The target is the toxin Doc, from Micrococcales.

Target sequence: MTFEHLSTSDLLFLFARVEGFRPLVRDLGALESAVERPKTTFGGHSLYPTLSLAAAALMEAINQNHPLVDGNKRLSWIGVAAMYALAGHRNPVVPSDDIVSLTLSVVQHELTLEEIAGELDRLLRKPDGNG

Starting binder: SILDELERELEEALKRGDKDGAVEIGVKMMREAFRRNGEDDPISEEALRKFFAEAYPHSAFLRGLARLMKKDPEAFKDLIQLLLANL

Folding the sequences together gives this model.
Amino acid sequence: MTFEHLSTSDLLFLFARVEGFRPLVRDLGALESAVERPKTTFGGHSLYPTLSLAAAALMEAINQNHPLVDGNKRLSWIGVAAMYALAGHRNPVVPSDDIVSLTLSVVQHELTLEEIAGELDRLLRKPDGNG
Amino acid sequence: SILDELERELEEALKRGDKDGAVEIGVKMMREAFRRNGEDDPISEEALRKFFAEAYPHSAFLRGLARLMKKDPEAFKDLIQLLLANL
């Protein structure tokens, strides 16, 4: 029990709080599908059992499903940052160049899910005290 | 502990649909986080109540906030202050 999943309403709420306006949803089903992807199970086991894998799955699904009229890249980062923040990783500010680079690589299918998860941990996870 | 009790009370308020109760518990959590951090530059009660009233329908996020408060009250305070800065 190391991290929280976000609902559709959580993401829209957080977008509005961060951006200062409500996003225009192009396809609610696409948004709901993206939100559910990190929760996928197979044979009773989570396909994305860690924070970084679940967050990577969310980011990938939002950018591939394009649920908003505009702001899908921003929504995906807001969702991922919120998941890490709720897990206690106090690193809510990520340089915009890093956000743009990672998001473009995701949109262009240049990274595996594991590579996306690795980049999210590099950008957002604080190292253990032993390391 | 106080943090365990606040988390439990929030969960109970959410389960029974008690919006006013959930809002009051959120405000108490934020006040406790300020107290623990030794800071006395408080957000107004009106702003906190408005935030938690707006967050109330988003129960998965609120439960996540309650768990964060128990784990790291300073991170809880910082996250909510960040979200309030855009109002």

The structures here are computed rather than measured, so read every effect on binding as a prediction.

The first trial examines D78->P and L83->Q, and predicted binding is greatly diminished. Both sit in the binder's helix 5, where D78 grazes target R90 and L83 packs against target L14. The variant has no reliable pose. Proline may disrupt the helix, and glutamine is a polar substitute at a greasy contact. The starting design remains the baseline.

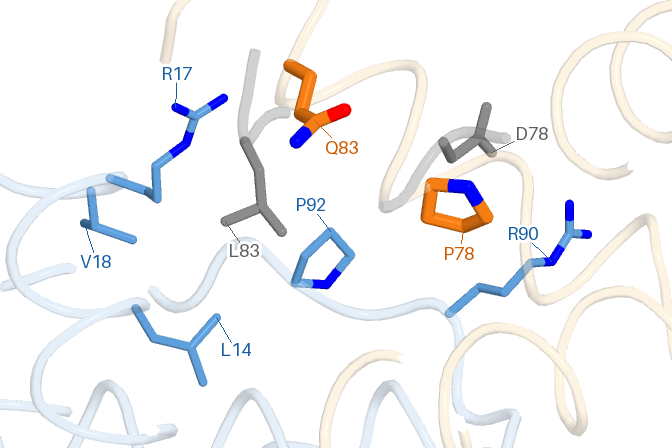
L83->Q and D78->P laid onto the earlier pose near target L14, R17, V18 and R90, with old side chains gray, new ones orange and target residues blue. Here and below, any dashes link polar atoms that lie close in one sampled model; the text counts only contacts that most of the models share.

For F51->I with A75->K, predicted binding is much lower. F51, in helix 3, brushes target F13 and R17, while A75, in helix 5, rests against target R90. No convincing pose emerges, but a lysine beside that arginine would bring like charges together, and isoleucine gives up an aromatic ring. Neither change is kept.

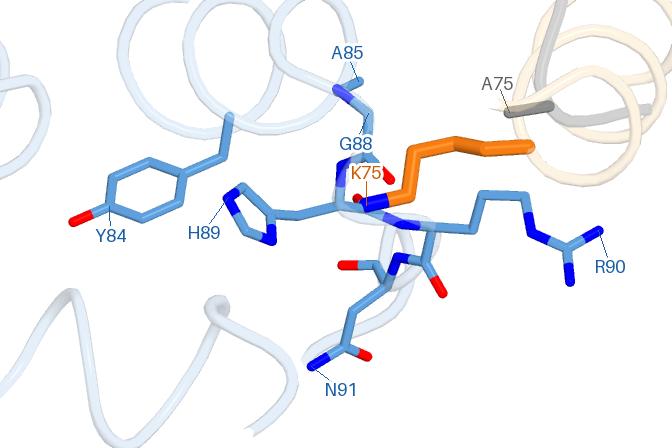
A75->K laid onto the earlier pose, near target A85, G88 and R90.

E54->Y with A75->Y yields a binder predicted to grip less firmly than the baseline. In helix 3, E54's salt bridge to target R17 gives way to glancing contact with F13 and R17. Y75 reaches beyond target R90 to A85, G88 and H89, and hydrogen-bonds to the backbone of N91. Despite some gains nearby, binder R67, L68 and L79 lose their packing, so the bulky ring may be displacing its neighbors. The pair is dropped.

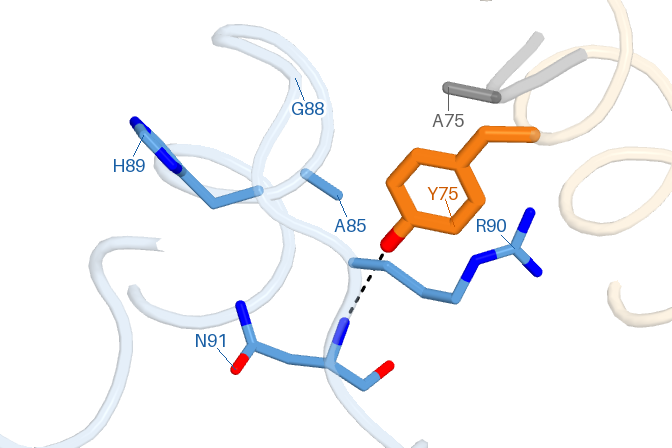
A75->Y beside target A85, G88, H89, R90 and N91.

Next come L68->Y and L84->R, which sharply weaken predicted binding. L68, in helix 4, packs against target L86, and L84, in helix 5, just reaches target R17. The variant finds no dependable pose. Tyrosine could crowd the leucine contact, and arginine could repel R17, so the cause is unclear. The baseline stands.

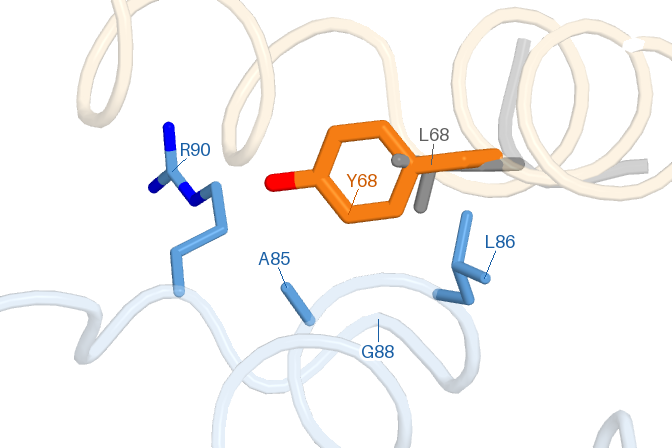
L68->Y laid onto the earlier pose, near target A85, L86, G88 and R90.

For D72->S with E74->D, predicted binding is about steady. D72, in the loop before helix 5, and E74, within that helix, both form salt bridges to target R90. Serine makes no lasting contact, and the shorter aspartate only skims R90. These bridges seem dispensable, perhaps because water competes well for exposed charges. The baseline is unchanged.

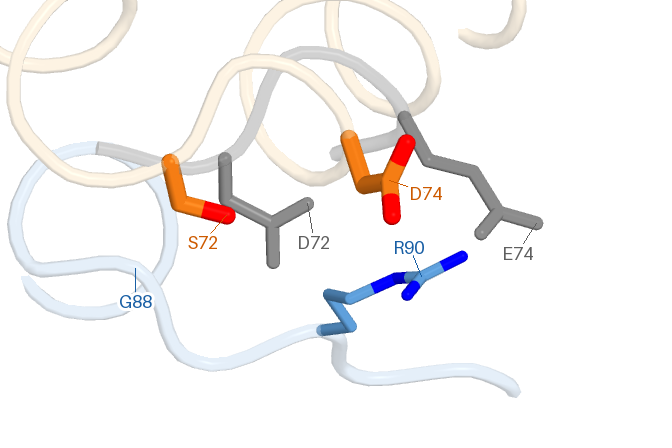
D72->S and E74->D near target G88 and R90.

V27->A with D72->S gives a far looser predicted grip. S72 again gives up the bridge to target R90, this time brushing G88. Position 27, in helix 2, has no steady target contact before or after, so the contacts don't explain the drop. Since S72 was tolerated in the previous trial, suspicion falls on the alanine, which may weaken the binder's own packing. Both are discarded.

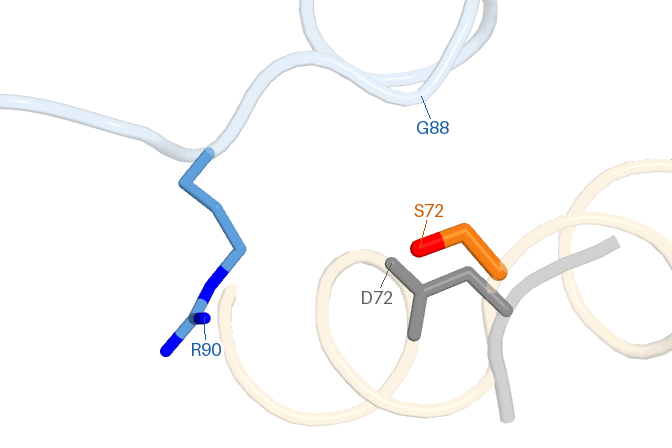
D72->S near target G88 and R90.

Here L83->Y and L84->F are examined, and predicted binding falls steeply. The original leucines in helix 5 pack on target L14 and graze R17, respectively. With both enlarged, no reliable pose is found. The rings preserve much of the greasy character, so shape may be the difficulty. The leucines stay.

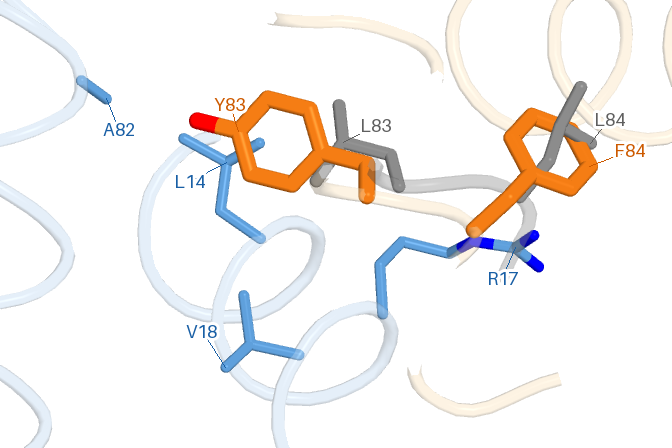
L83->Y and L84->F near target L14, R17, V18 and A82.

For L83->N with L87->V, computed binding is much lower. N83 makes a backbone hydrogen bond to target R17 but loses the packing against L14. At the binder's tail, the shorter V87 only brushes R17, where leucine lay against it. The new bond apparently cannot repay the lost packing, and the pair is set aside. Every replacement of L83 so far has accompanied a large loss, though always with a second change.

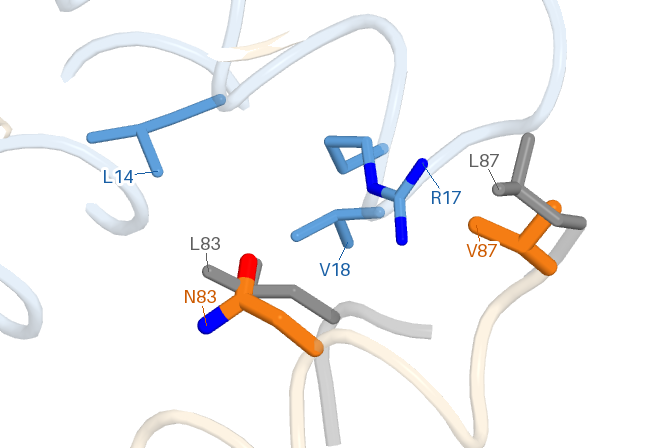
L83->N and L87->V beside target L14, R17 and V18.

A55->N with K71->R yields a binder expected to hold on far less firmly. A55, in helix 3, sits against target F13, and K71, in helix 4, hydrogen-bonds to the backbone of target A87. The variant has no trustworthy pose. Arginine keeps lysine's charge, so the likelier trouble is a larger, polar asparagine pressed against the phenylalanine. Neither is carried forward.

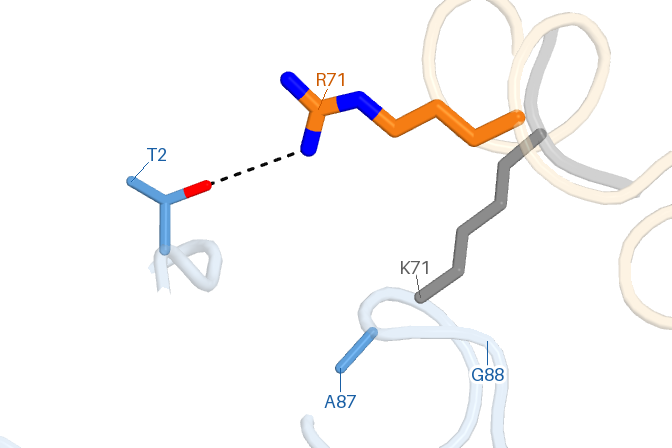
K71->R near target T2, A87 and G88.

The next trial takes F61->M with K71->R, and predicted binding is diminished. From helix 4, F61 packs on target D10, F13, L14 and L86, with a backbone hydrogen bond to D10. Methionine keeps only F13 and L14, and R71 merely grazes target A87 and G88. Binder H58 trades its hydrogen bonds to target S9 for one to D10. Thinner coverage of the hydrophobic patch may contribute to the loss. The baseline holds.

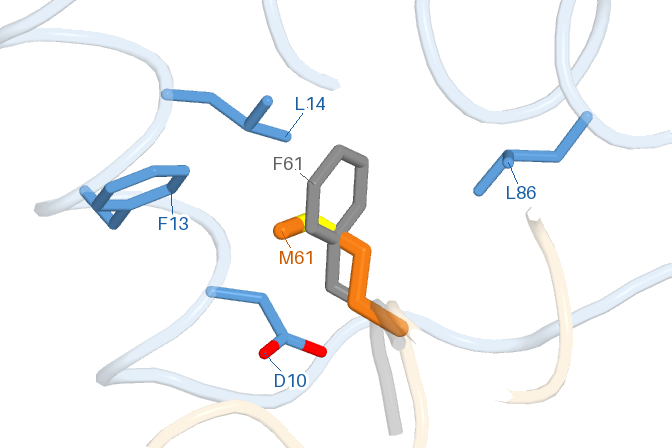
F61->M among target D10, F13, L14 and L86.

For L68->E with E74->D, predicted binding is far lower. L68 had packed on target L86 and E74 had paired with target R90, but the variant settles into no clear pose. D74 was tolerated earlier, which points toward the glutamate: a charge is costly to bury against a leucine. The pair is rejected.

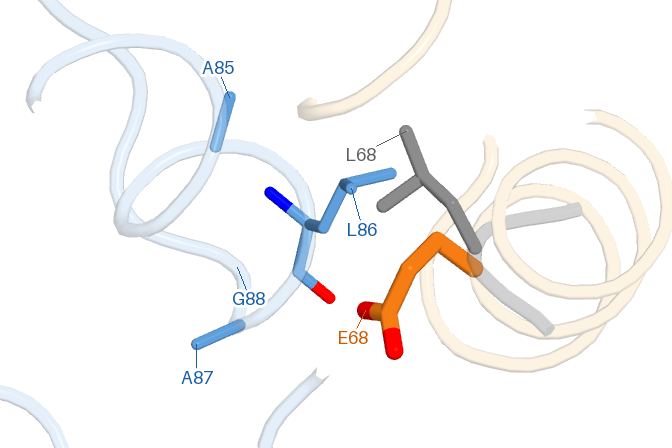
L68->E near target A85, L86, A87 and G88.

G64->A with L79->Y yields a firmer predicted grip than the baseline. In helix 4, glycine scarcely reaches target E4 and L86, while alanine packs against both and should also favor the helix. In helix 5, L79 meets target A85, while tyrosine covers A82, A85 and L86. Binder F61 loses its contacts with target D10, and R67 its packing on E4. Fuller packing around target L86 plausibly outweighs this, though the credit can't be divided. This becomes the baseline.

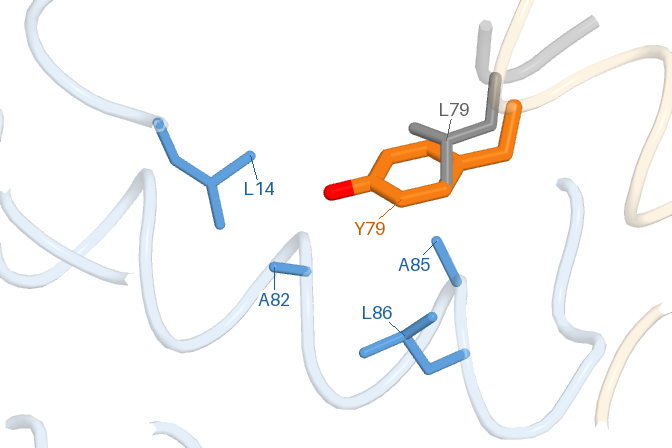
L79->Y beside target L14, A82, A85 and L86.

Here A60->S and F61->L, both in helix 4, are examined, and predicted binding is enhanced. A60 only brushes target D10, but serine's hydroxyl can reach the acid and forms a hydrogen bond. L61 keeps the packing on target F13, L14 and L86, and restores both packing and a backbone hydrogen bond to D10. Binder F51 also settles onto target F13, and binder N86 bonds to the backbone of target V18. Both changes join the baseline.

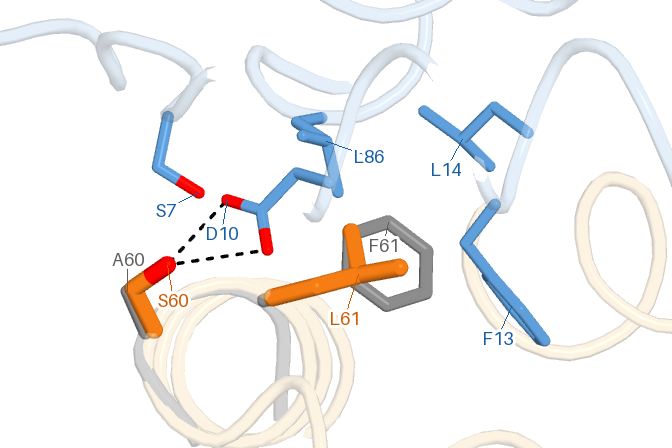
F61->L and A60->S near target S7, D10, F13, L14 and L86.

For E54->L with L68->A, predicted binding is much lower. The changes remove the acid that pairs with target R17 and shorten the side chain resting on target L86. Without a credible pose for the variant, either loss could be responsible. The baseline stays.

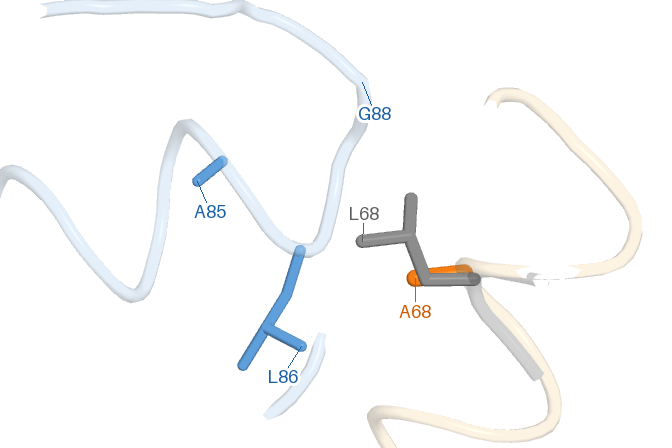
L68->A near target A85, L86 and G88.

L68->A with L84->N gives a much weaker computed hold. A68 still packs on target L86, and N84 grazes target R17 just as leucine did. Elsewhere, binder L82 leaves target N91 and E54 gains contact with target F13. These small shifts hardly explain the drop. Alanine buries less surface, and either leucine may also support the binder's fold. Both leucines are retained.

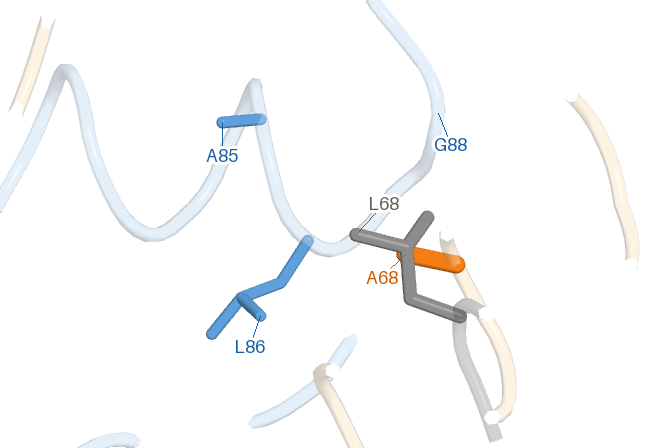
L68->A beside target A85, L86 and G88.

This trial tests L61->F with D72->S, and predicted binding is essentially unaffected. Phenylalanine keeps target F13, L14 and L86 but loses D10, and the recent gains at binder F51 and N86 disappear. Serine gives up D72's salt bridge, which in this baseline is to target K126. Position 61 seems to accept either hydrophobic residue, hinting that S60 mattered in the earlier gain. L61 and D72 remain.

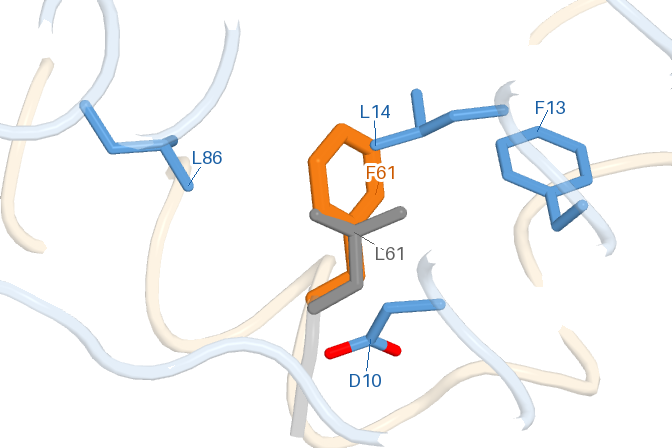
L61->F among target D10, F13, L14 and L86.

For A55->I with L61->K, predicted binding is drastically lower, and no reliable pose appears. Lysine would put a charge where L61 nestles among target F13, L14 and L86, a cost that nearby D10 may not offset. Isoleucine, like asparagine before it, may be too large for A55's place against target F13. Neither is adopted.

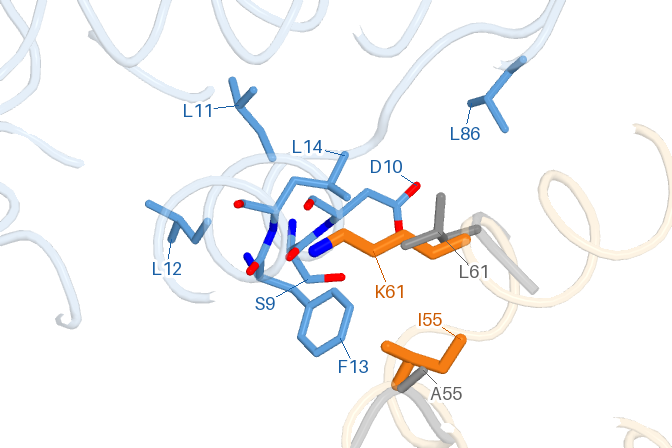
L61->K and A55->I laid onto the earlier pose, near target D10, F13, L14 and L86.

E54->L with K71->R yields a binder predicted to grip more firmly than the baseline. L54 exchanges the salt bridge to target R17 for packing on F13. R71 hydrogen-bonds to the backbone of target L86, where lysine reached A87. Binder N86 gains contact with target G20, while H58, L82 and L83 lose contacts to target S9, N91 and R17, respectively. Extra hydrophobic cover on F13 may help. Both changes appeared in weaker variants, which suggests their partners or surroundings were at fault there. The pair is carried forward.

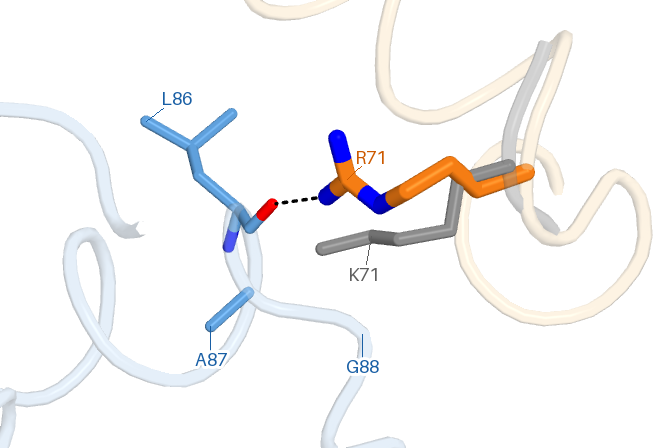
K71->R beside target L86, A87 and G88.

That design is the best overall, with a confidently modeled interface and predicted binding far stronger than the start. It carries E54->L, A60->S, F61->L, G64->A, K71->R and L79->Y.

Final binder: SILDELERELEEALKRGDKDGAVEIGVKMMREAFRRNGEDDPISEEALRKFFALAYPHSSLLRALARLMKRDPEAFKDYIQLLLANL

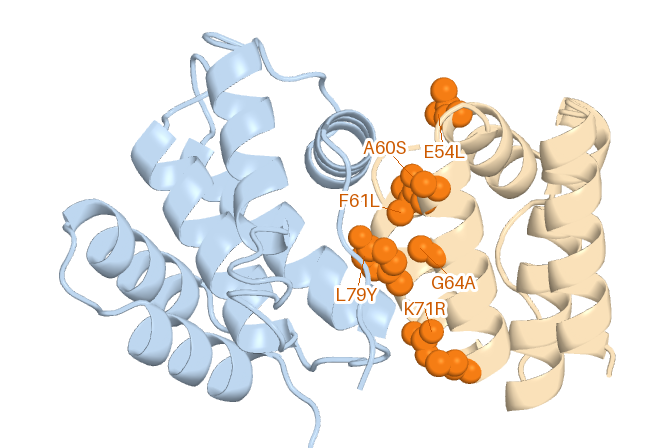
The final complex, with the target pale blue, the binder pale orange and the side chains that differ from the start shown as orange spheres.

The predictions favor a binder that closely covers the target's hydrophobic F13, L14 and L86. Around F13, that means binder F51, L54 and a small A55, with H58 lying against target S9 and F13. Leucine or phenylalanine suits binder position 61, between target F13 and L14, and L83 covers target L14 and R17. Around target L86, the favored set is A64, L65, L68 and Y79, whose ring also spans target A82 and A85.

Polar side chains are favored at the rim: binder S60 for target D10, R67 for target E4, and R71 and N86 for the target's backbone. Binder D72 and E74 pair with target R90, but those salt bridges appear optional, as does the original one to target R17.

The predictions disfavor charges at binder positions 61 and 68, larger residues at 55 and 75, and replacing L68, L83 or L84. Even V27, away from the interface, looks worth preserving. Because the changes came in pairs, these preferences are inferences, firmest where different pairings agree.